Student: Which surface of the target, a bacterial STAS/SEC14 domain-containing protein, does this 90-residue minibinder cover?

Target: MMQVHLNEKEYIAILKPNGRLSESDFNSARDIIDPFIENHEKLNGIIIYVETFPGWDSFGALISHLKFINAHHKKVSKVAIVTNSIIGEFAQDLGKHFIAAEIKHFEFTDLEKAKKWITSSKK

Starting binder: NSPELRSVKRQLLRYYFRFWRLLRQARAARAGSSSSSNEARIAALRAAMRSILSHIKDLLRQYFELIDDGDDDEDDEEEEAEIAAEFEAQ

Co-folded model of the target and the binder:
């Protein structure tokens, strides 16, 4: 289960997992995010906001997550991983290798720092 | 799925189960009592996870190349269940 919140003033999409991630979670995120990108021609960043990463409910959900990344990693400038989960540093390290966007890990209490980081660069 | 894509996905799934098991152990250790032996255990788990991550990086590179070359990526629930059962038997 994942909530998707769009900040239309700062052009930030906030993804809030609150249960194990499913294939439909990524389909729903795409259906919200893609029209926003098309209408505004930009998205400053994506924030993954979760205290503890819940995991995927199936291998198909994991594959859907990889497909979502593949379709979107060139469409955003920055990705913030805001979590107390140990996986955050591994996701940052992995993402630097495979995605075009800048990626940075923040502690779960640092959501506002993550928002400032996303909007602080040249645009 | 091409034979190459199927092979890469099977390997990714196996490393995913290994990584997830270690992650759960590290989370449990962080929630337990704070001691020097427990901190050493967490550090060892993180090192093991980094080793697995290097394999995942290589497989993800292969996966994205195959998808970019036009291979169809379709779900295989039976294969997924076989690999999940393999790890539960361990």
């Amino acid at each position: 289960m994942m909530q998707v919140h769009l900040n239309e003033k700062e052009y930030i999409a906030i993804l809030k997992p609150n249960g194990r991630l499913s294939e439909s979670d990524f389909n729903s995120a795409r259906d919200i995010i893609d029209p926003f990108i098309e209408n505004h021609e930009k998205l400053n960043g994506i924030i993954i906001y979760v205290e503890t990463f819940p995991g995927w409910d199936s291998f198909g959900a994991l594959i859907s997550h990889l497909k979502f990344i593949n379709a979107h990693h060139k469409k955003v400038s920055k990705v913030a991983i805001v979590t107390n989960s140990i996986i955050g540093e591994f996701a940052q390290d992995l993402g630097k290798h495979f995605i075009a966007a800048e990626i940075k890990h923040f502690e779960f209490t640092d959501l506002e720092k993550a928002k400032k980081w996303i909007t602080s660069s040249k645009k | 799925n091409s034979p190459e894509l199927r092979s890469v996905k099977r390997q990714l799934l196996r490393y995913y189960f290994r990584f997830w098991r270690l992650l759960r152990q590290a989370r449990a250790a962080r929630a337990g009592s704070s001691s020097s032996s427990n901190e050493a255990r967490i550090a060892a788990l993180r090192a093991a996870m980094r080793s697995i991550l290097s394999h995942i990086k290589d497989l993800l590179r292969q996966y994205f190349e195959l998808i970019d070359d036009g291979d169809d990526d379709e779900d295989d629930e039976e294969e997924e269940a076989e690999i999940a059962a393999e790890f539960e038997a361990q």

Tutor: A mostly helical patch with adjoining loops, mixing hydrophobic and charged side chains. All structures and binding effects here are computed, not measured. Each candidate mutates the current lead, the best binder so far.

Student: With isoleucine 67 to valine and glutamate 80 to phenylalanine, is predicted binding stronger or weaker?

Tutor: Weaker. Loop residue Ile67 has no lasting target contact, while Glu80 in helix 3 rests against target Phe59. The candidate cannot be placed reliably on the target, so the cause is unclear.

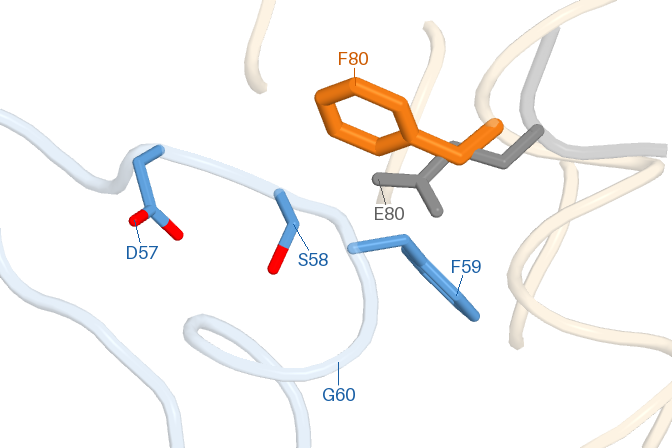
Glutamate 80 to phenylalanine near target Phe59, with the old side chain gray, the new orange and target residues blue. In every panel, a dashed line is a polar contact in that particular model; some don't hold up in repeat predictions, and the text doesn't count them.

Student: What is the predicted effect of leucine 60 to valine and phenylalanine 64 to serine?

Tutor: Negative. In helix 2, Leu60 nestles against target Leu66, Leu94 and Phe98, and Phe64 against target Asn70. Shrinking both plausibly removes useful packing, though no trustworthy structure emerges to show it.

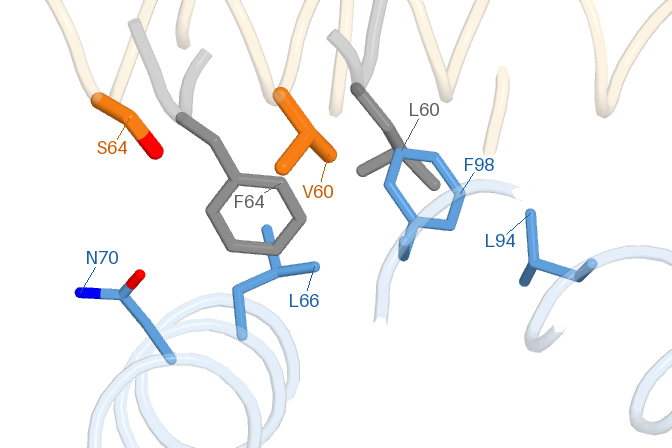
Leucine 60 to valine and phenylalanine 64 to serine, near target Leu66, Asn70, Leu94 and Phe98.

Student: Is it true that aspartate 73 to alanine would leave binding unaffected?

Tutor: No, predicted binding drops. Loop residue Asp73 forms a salt bridge with target Lys67, which alanine cannot do. That loss may be responsible, although the new binding arrangement is uncertain.

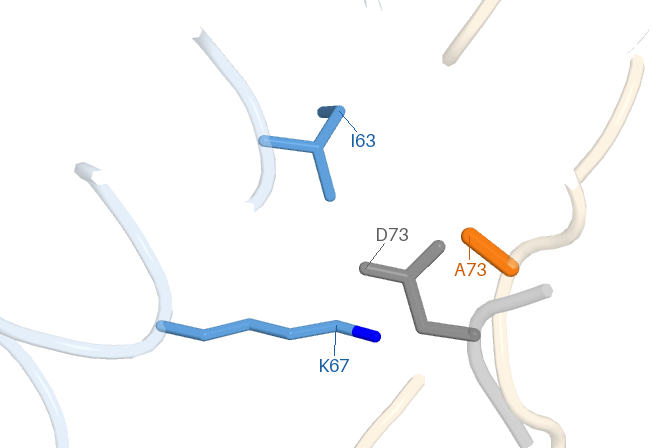
Aspartate 73 to alanine, near target Ile63 and Lys67.

Student: Would tyrosine 16 to leucine with arginine 27 to threonine bind more weakly than the current lead, or more strongly?

Tutor: Probably neither; the predictions are roughly equal. In helix 1, Leu16 keeps target Leu62 but loses Trp56. Thr27 gives up arginine's packing against target Thr52 and its hydrogen bonds to target Ser85 and the Phe53 backbone. These contacts seem dispensable here.

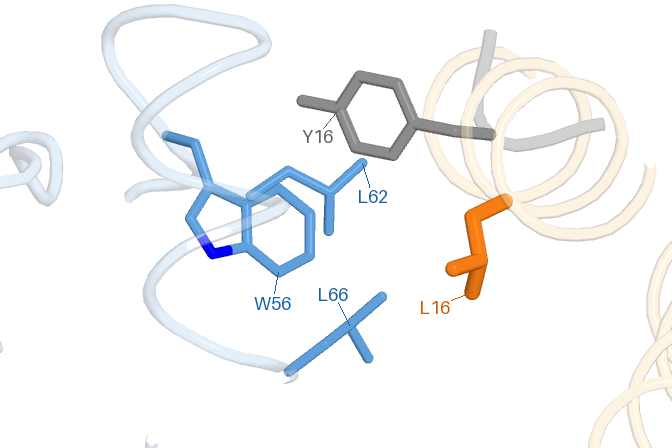
Tyrosine 16 to leucine, near target Trp56, Leu62 and Leu66.

Student: Does aspartate 68 to asparagine with aspartate 75 to glutamine damage binding?

Tutor: It doesn't; predicted binding is stable. Loop residue Asn68 turns a glancing contact with target Asn70 into a hydrogen bond. In helix 3, Gln75 removes a negative charge near target Glu23 and meets target Gly60. Both look helpful, yet bring no clear gain.

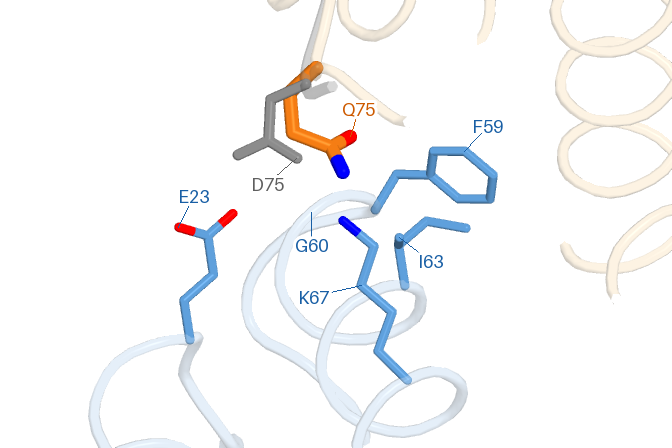
Aspartate 75 to glutamine, near target Glu23 and Gly60.

Student: Is binding enhanced by phenylalanine 19 to tryptophan with phenylalanine 64 to leucine?

Tutor: No, it is predicted to diminish. Phe19 in helix 1 lies against target Ile87 and Phe90, where tryptophan may be too bulky. Alternatively, Leu64 may cover target Asn70 less well. With two mutations and no dependable structure, neither can be singled out. The starting design remains the current lead.

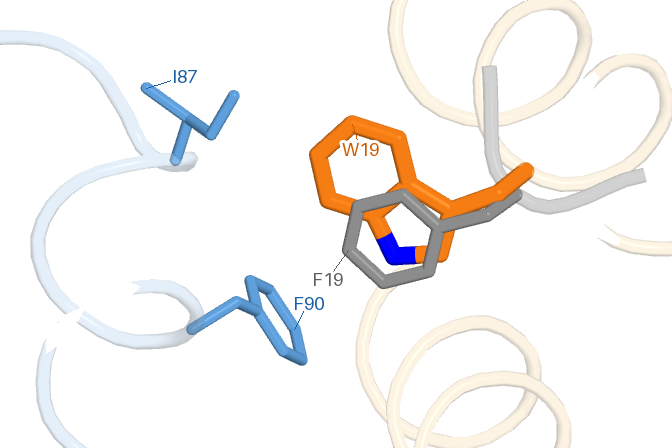
Phenylalanine 19 to tryptophan, near target Ile87 and Phe90.

Student: Which word fits leucine 13 to alanine with leucine 60 to isoleucine: stronger or weaker?

Tutor: Stronger, by prediction, and both mutations enter the current lead. Ala13 in helix 1 still touches target Phe59. Ile60 keeps target Leu66 and Leu94 but loses Phe98, and binder Asp73 loses its salt bridge. These contacts don't explain the gain.

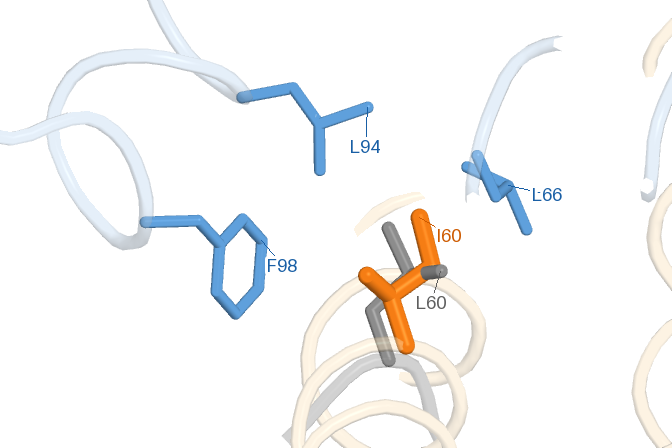
Leucine 60 to isoleucine, near target Leu66, Leu94 and Phe98.

Student: What is the expected effect of arginine 46 to lysine with aspartate 75 to leucine?

Tutor: Neutral, so neither stays. In helix 2, Arg46 only grazes target Ile86, whereas lysine forms a salt bridge with target Glu89 and meets Phe90. Leu75 removes the charge near target Glu23, again without evident benefit.

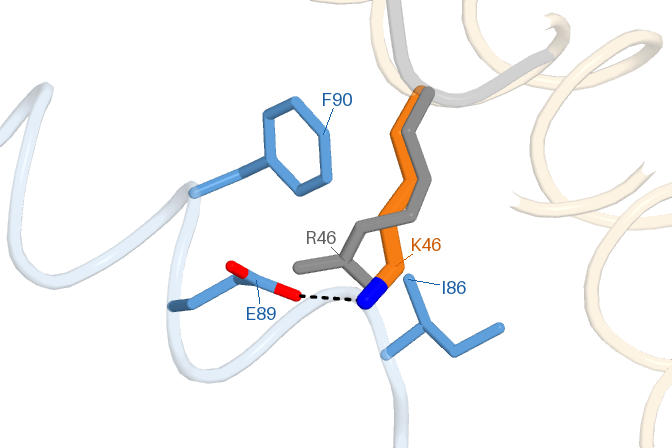
Arginine 46 to lysine, near target Ile86, Glu89 and Phe90.

Student: Would tryptophan 20 to methionine leave binding unaffected?

Tutor: No, predicted binding rises, and Met20 joins the current lead. From helix 1, tryptophan touches target Gly55 and Trp56; methionine keeps Trp56, while binder Arg30 gains a hydrogen bond to the backbone of target Asn84. A slimmer, flexible side chain may let the helix settle better against these loops.

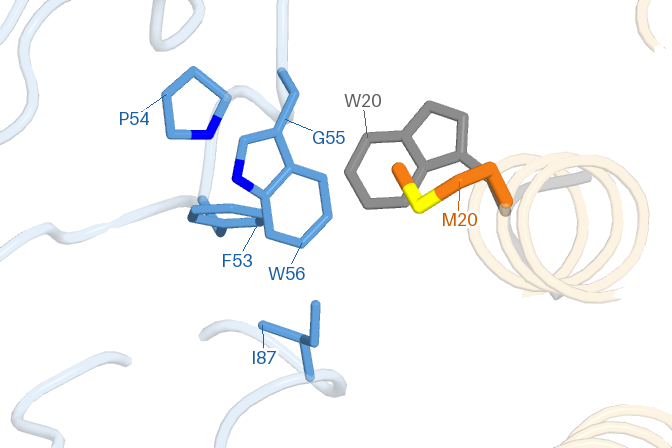
Tryptophan 20 to methionine, near target Phe53, Gly55 and Trp56.

Student: Would tyrosine 16 to valine with glutamate 79 to isoleucine make predicted binding weaker or stronger?

Tutor: Stronger, most likely, so both carry forward. Val16 keeps target Leu62 but gives up Trp56 and Phe59. In helix 3, Glu79 has no consistent partner, whereas Ile79 reaches target Phe59, whose ring suits a hydrophobic neighbor. Other contacts shift too, including binder Met20 reaching target Phe53, so the credit cannot be divided.

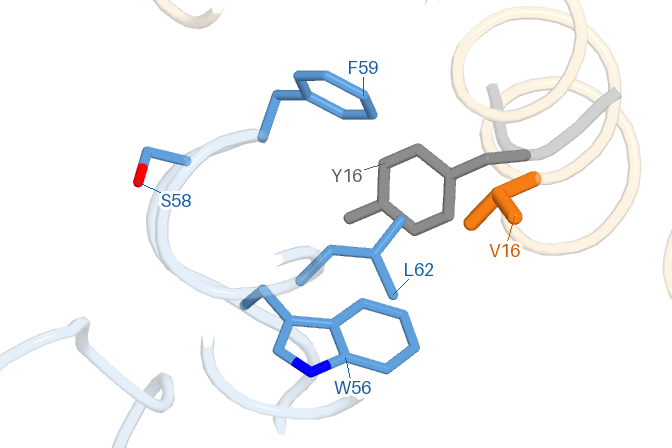
Tyrosine 16 to valine, near target Trp56, Phe59 and Leu62.

Student: Does alanine 44 to serine harm binding?

Tutor: It doesn't; computed binding holds steady. Neither side chain engages the target from this helix 2 position, and alanine stays.

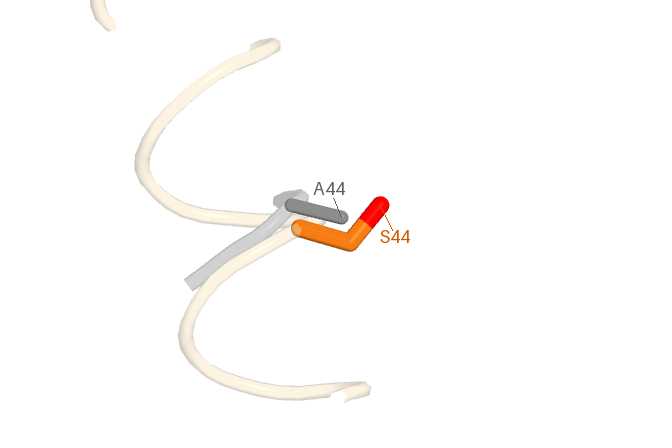
Alanine 44 to serine, with no target residue close enough to draw.

Student: Does arginine 18 to isoleucine with arginine 61 to alanine enhance binding?

Tutor: No, the prediction is essentially unaltered, so both arginines remain. Position 18 in helix 1 has no regular target contact either way. In helix 2, Ala61 still touches target Phe98 but loses the hydrogen bond to target His97, suggesting that bond contributes little.

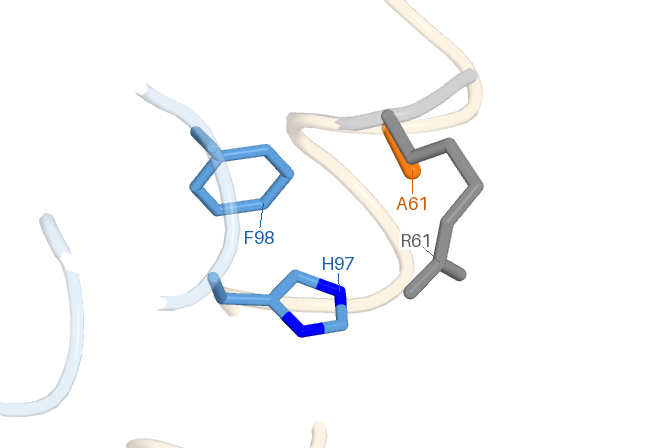
Arginine 61 to alanine, near target His97 and Phe98.

Student: Stronger or weaker for isoleucine 56 to valine with tyrosine 63 to phenylalanine?

Tutor: Neither; predicted binding is about equal, and the current lead stands. Both sit in helix 2, where position 56 has no stable target partner. Binder Phe63 keeps target Ile63 and Leu66 and adds Lys67, so tyrosine's hydroxyl appears unnecessary.

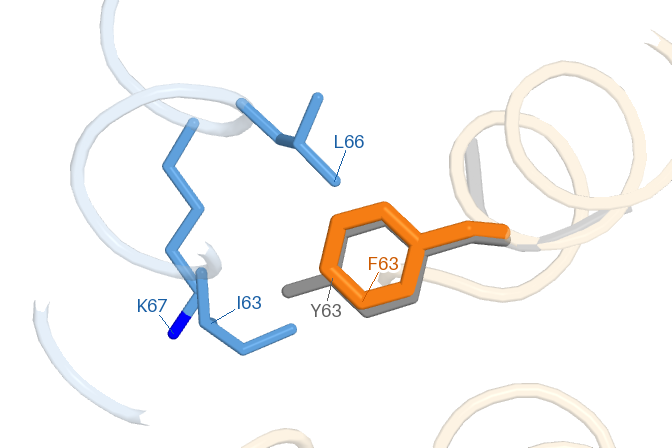
Tyrosine 63 to phenylalanine, near target Ile63, Leu66 and Lys67.

Student: How does arginine 50 to tyrosine affect modelled binding?

Tutor: Neutrally, so arginine stays. This helix 2 position trades a salt bridge with target Glu89 for a hydrogen bond, keeps target Phe90 and adds Asp93. The extra packing may offset the lost charge pairing.

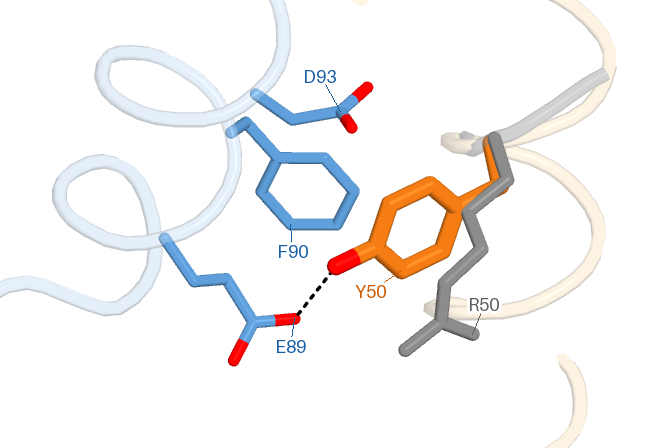
Arginine 50 to tyrosine, near target Glu89, Phe90 and Asp93.

Student: Is it true that tyrosine 63 to phenylalanine with aspartate 68 to glutamine leaves binding unaffected?

Tutor: Yes, essentially, in the prediction; neither is kept. The phenylalanine again adds target Lys67, while binder Asp71 stops packing against that lysine. Position 68 makes no persistent contact before or after.

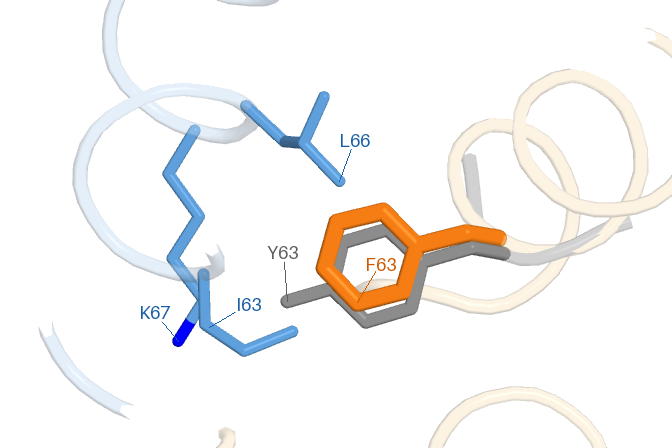
Tyrosine 63 to phenylalanine, beside target Ile63, Leu66 and Lys67.

Student: Would isoleucine 79 to alanine give weaker or stronger predicted binding?

Tutor: Weaker, most likely, so isoleucine stays. Alanine loses target Phe59, and binder Arg50 and Tyr63 also lose some packing. Binder Ile83 now touches that ring, apparently without compensating. This single mutation suggests position 79 needs hydrophobic reach.

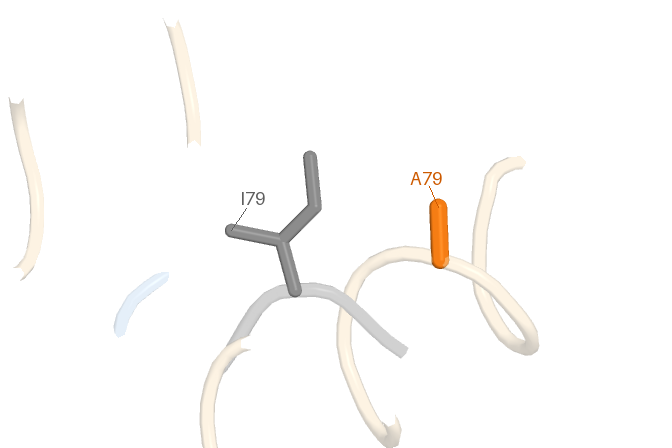
Isoleucine 79 to alanine, with the old binder laid onto the new pose and no target residue close enough to draw.

Student: Which design comes out best?

Tutor: The one carrying Ala13, Val16, Met20, Ile60 and Ile79. It is predicted to be far better than the start, with a confidently modelled interface.

Final binder: NSPELRSVKRQLARYVFRFMRLLRQARAARAGSSSSSNEARIAALRAAMRSILSHIKDLIRQYFELIDDGDDDEDDEEIEAEIAAEFEAQ

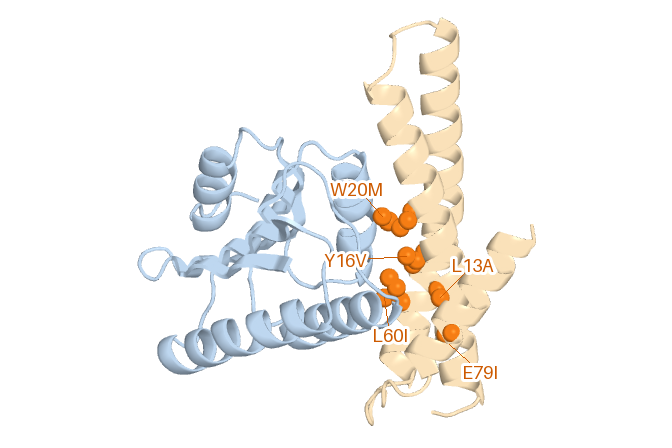
The final complex, with the target pale blue, the binder pale orange and side chains differing from the start as orange spheres.

Student: What does this target want from a binder?

Tutor: The predictions favor hydrophobic coverage, often with modest side chains: binder Ala13 and Ile79 on target Phe59, Val16 on target Leu62, and flexible Met20 on target Phe53 and Trp56. Binder Phe19, Met49 and Leu53 surround target Phe90, while Ile60 meets target Leu66, Leu94 and, in the final model, Phe98.

Complementary charges accompany this packing: binder Asp73 pairs with target Lys67, Arg46 and Arg50 with target Glu89, and Lys57 with target Asp93. Candidates adding polar contacts at binder positions 46 or 68 bring no clear gain.

The predictions argue against alanine at binder positions 73 or 79. More tentatively, because these mutations come in pairs, they favor keeping Phe19, Phe64, Ile67 and Glu80, and a hydrophobic side chain larger than valine at 60.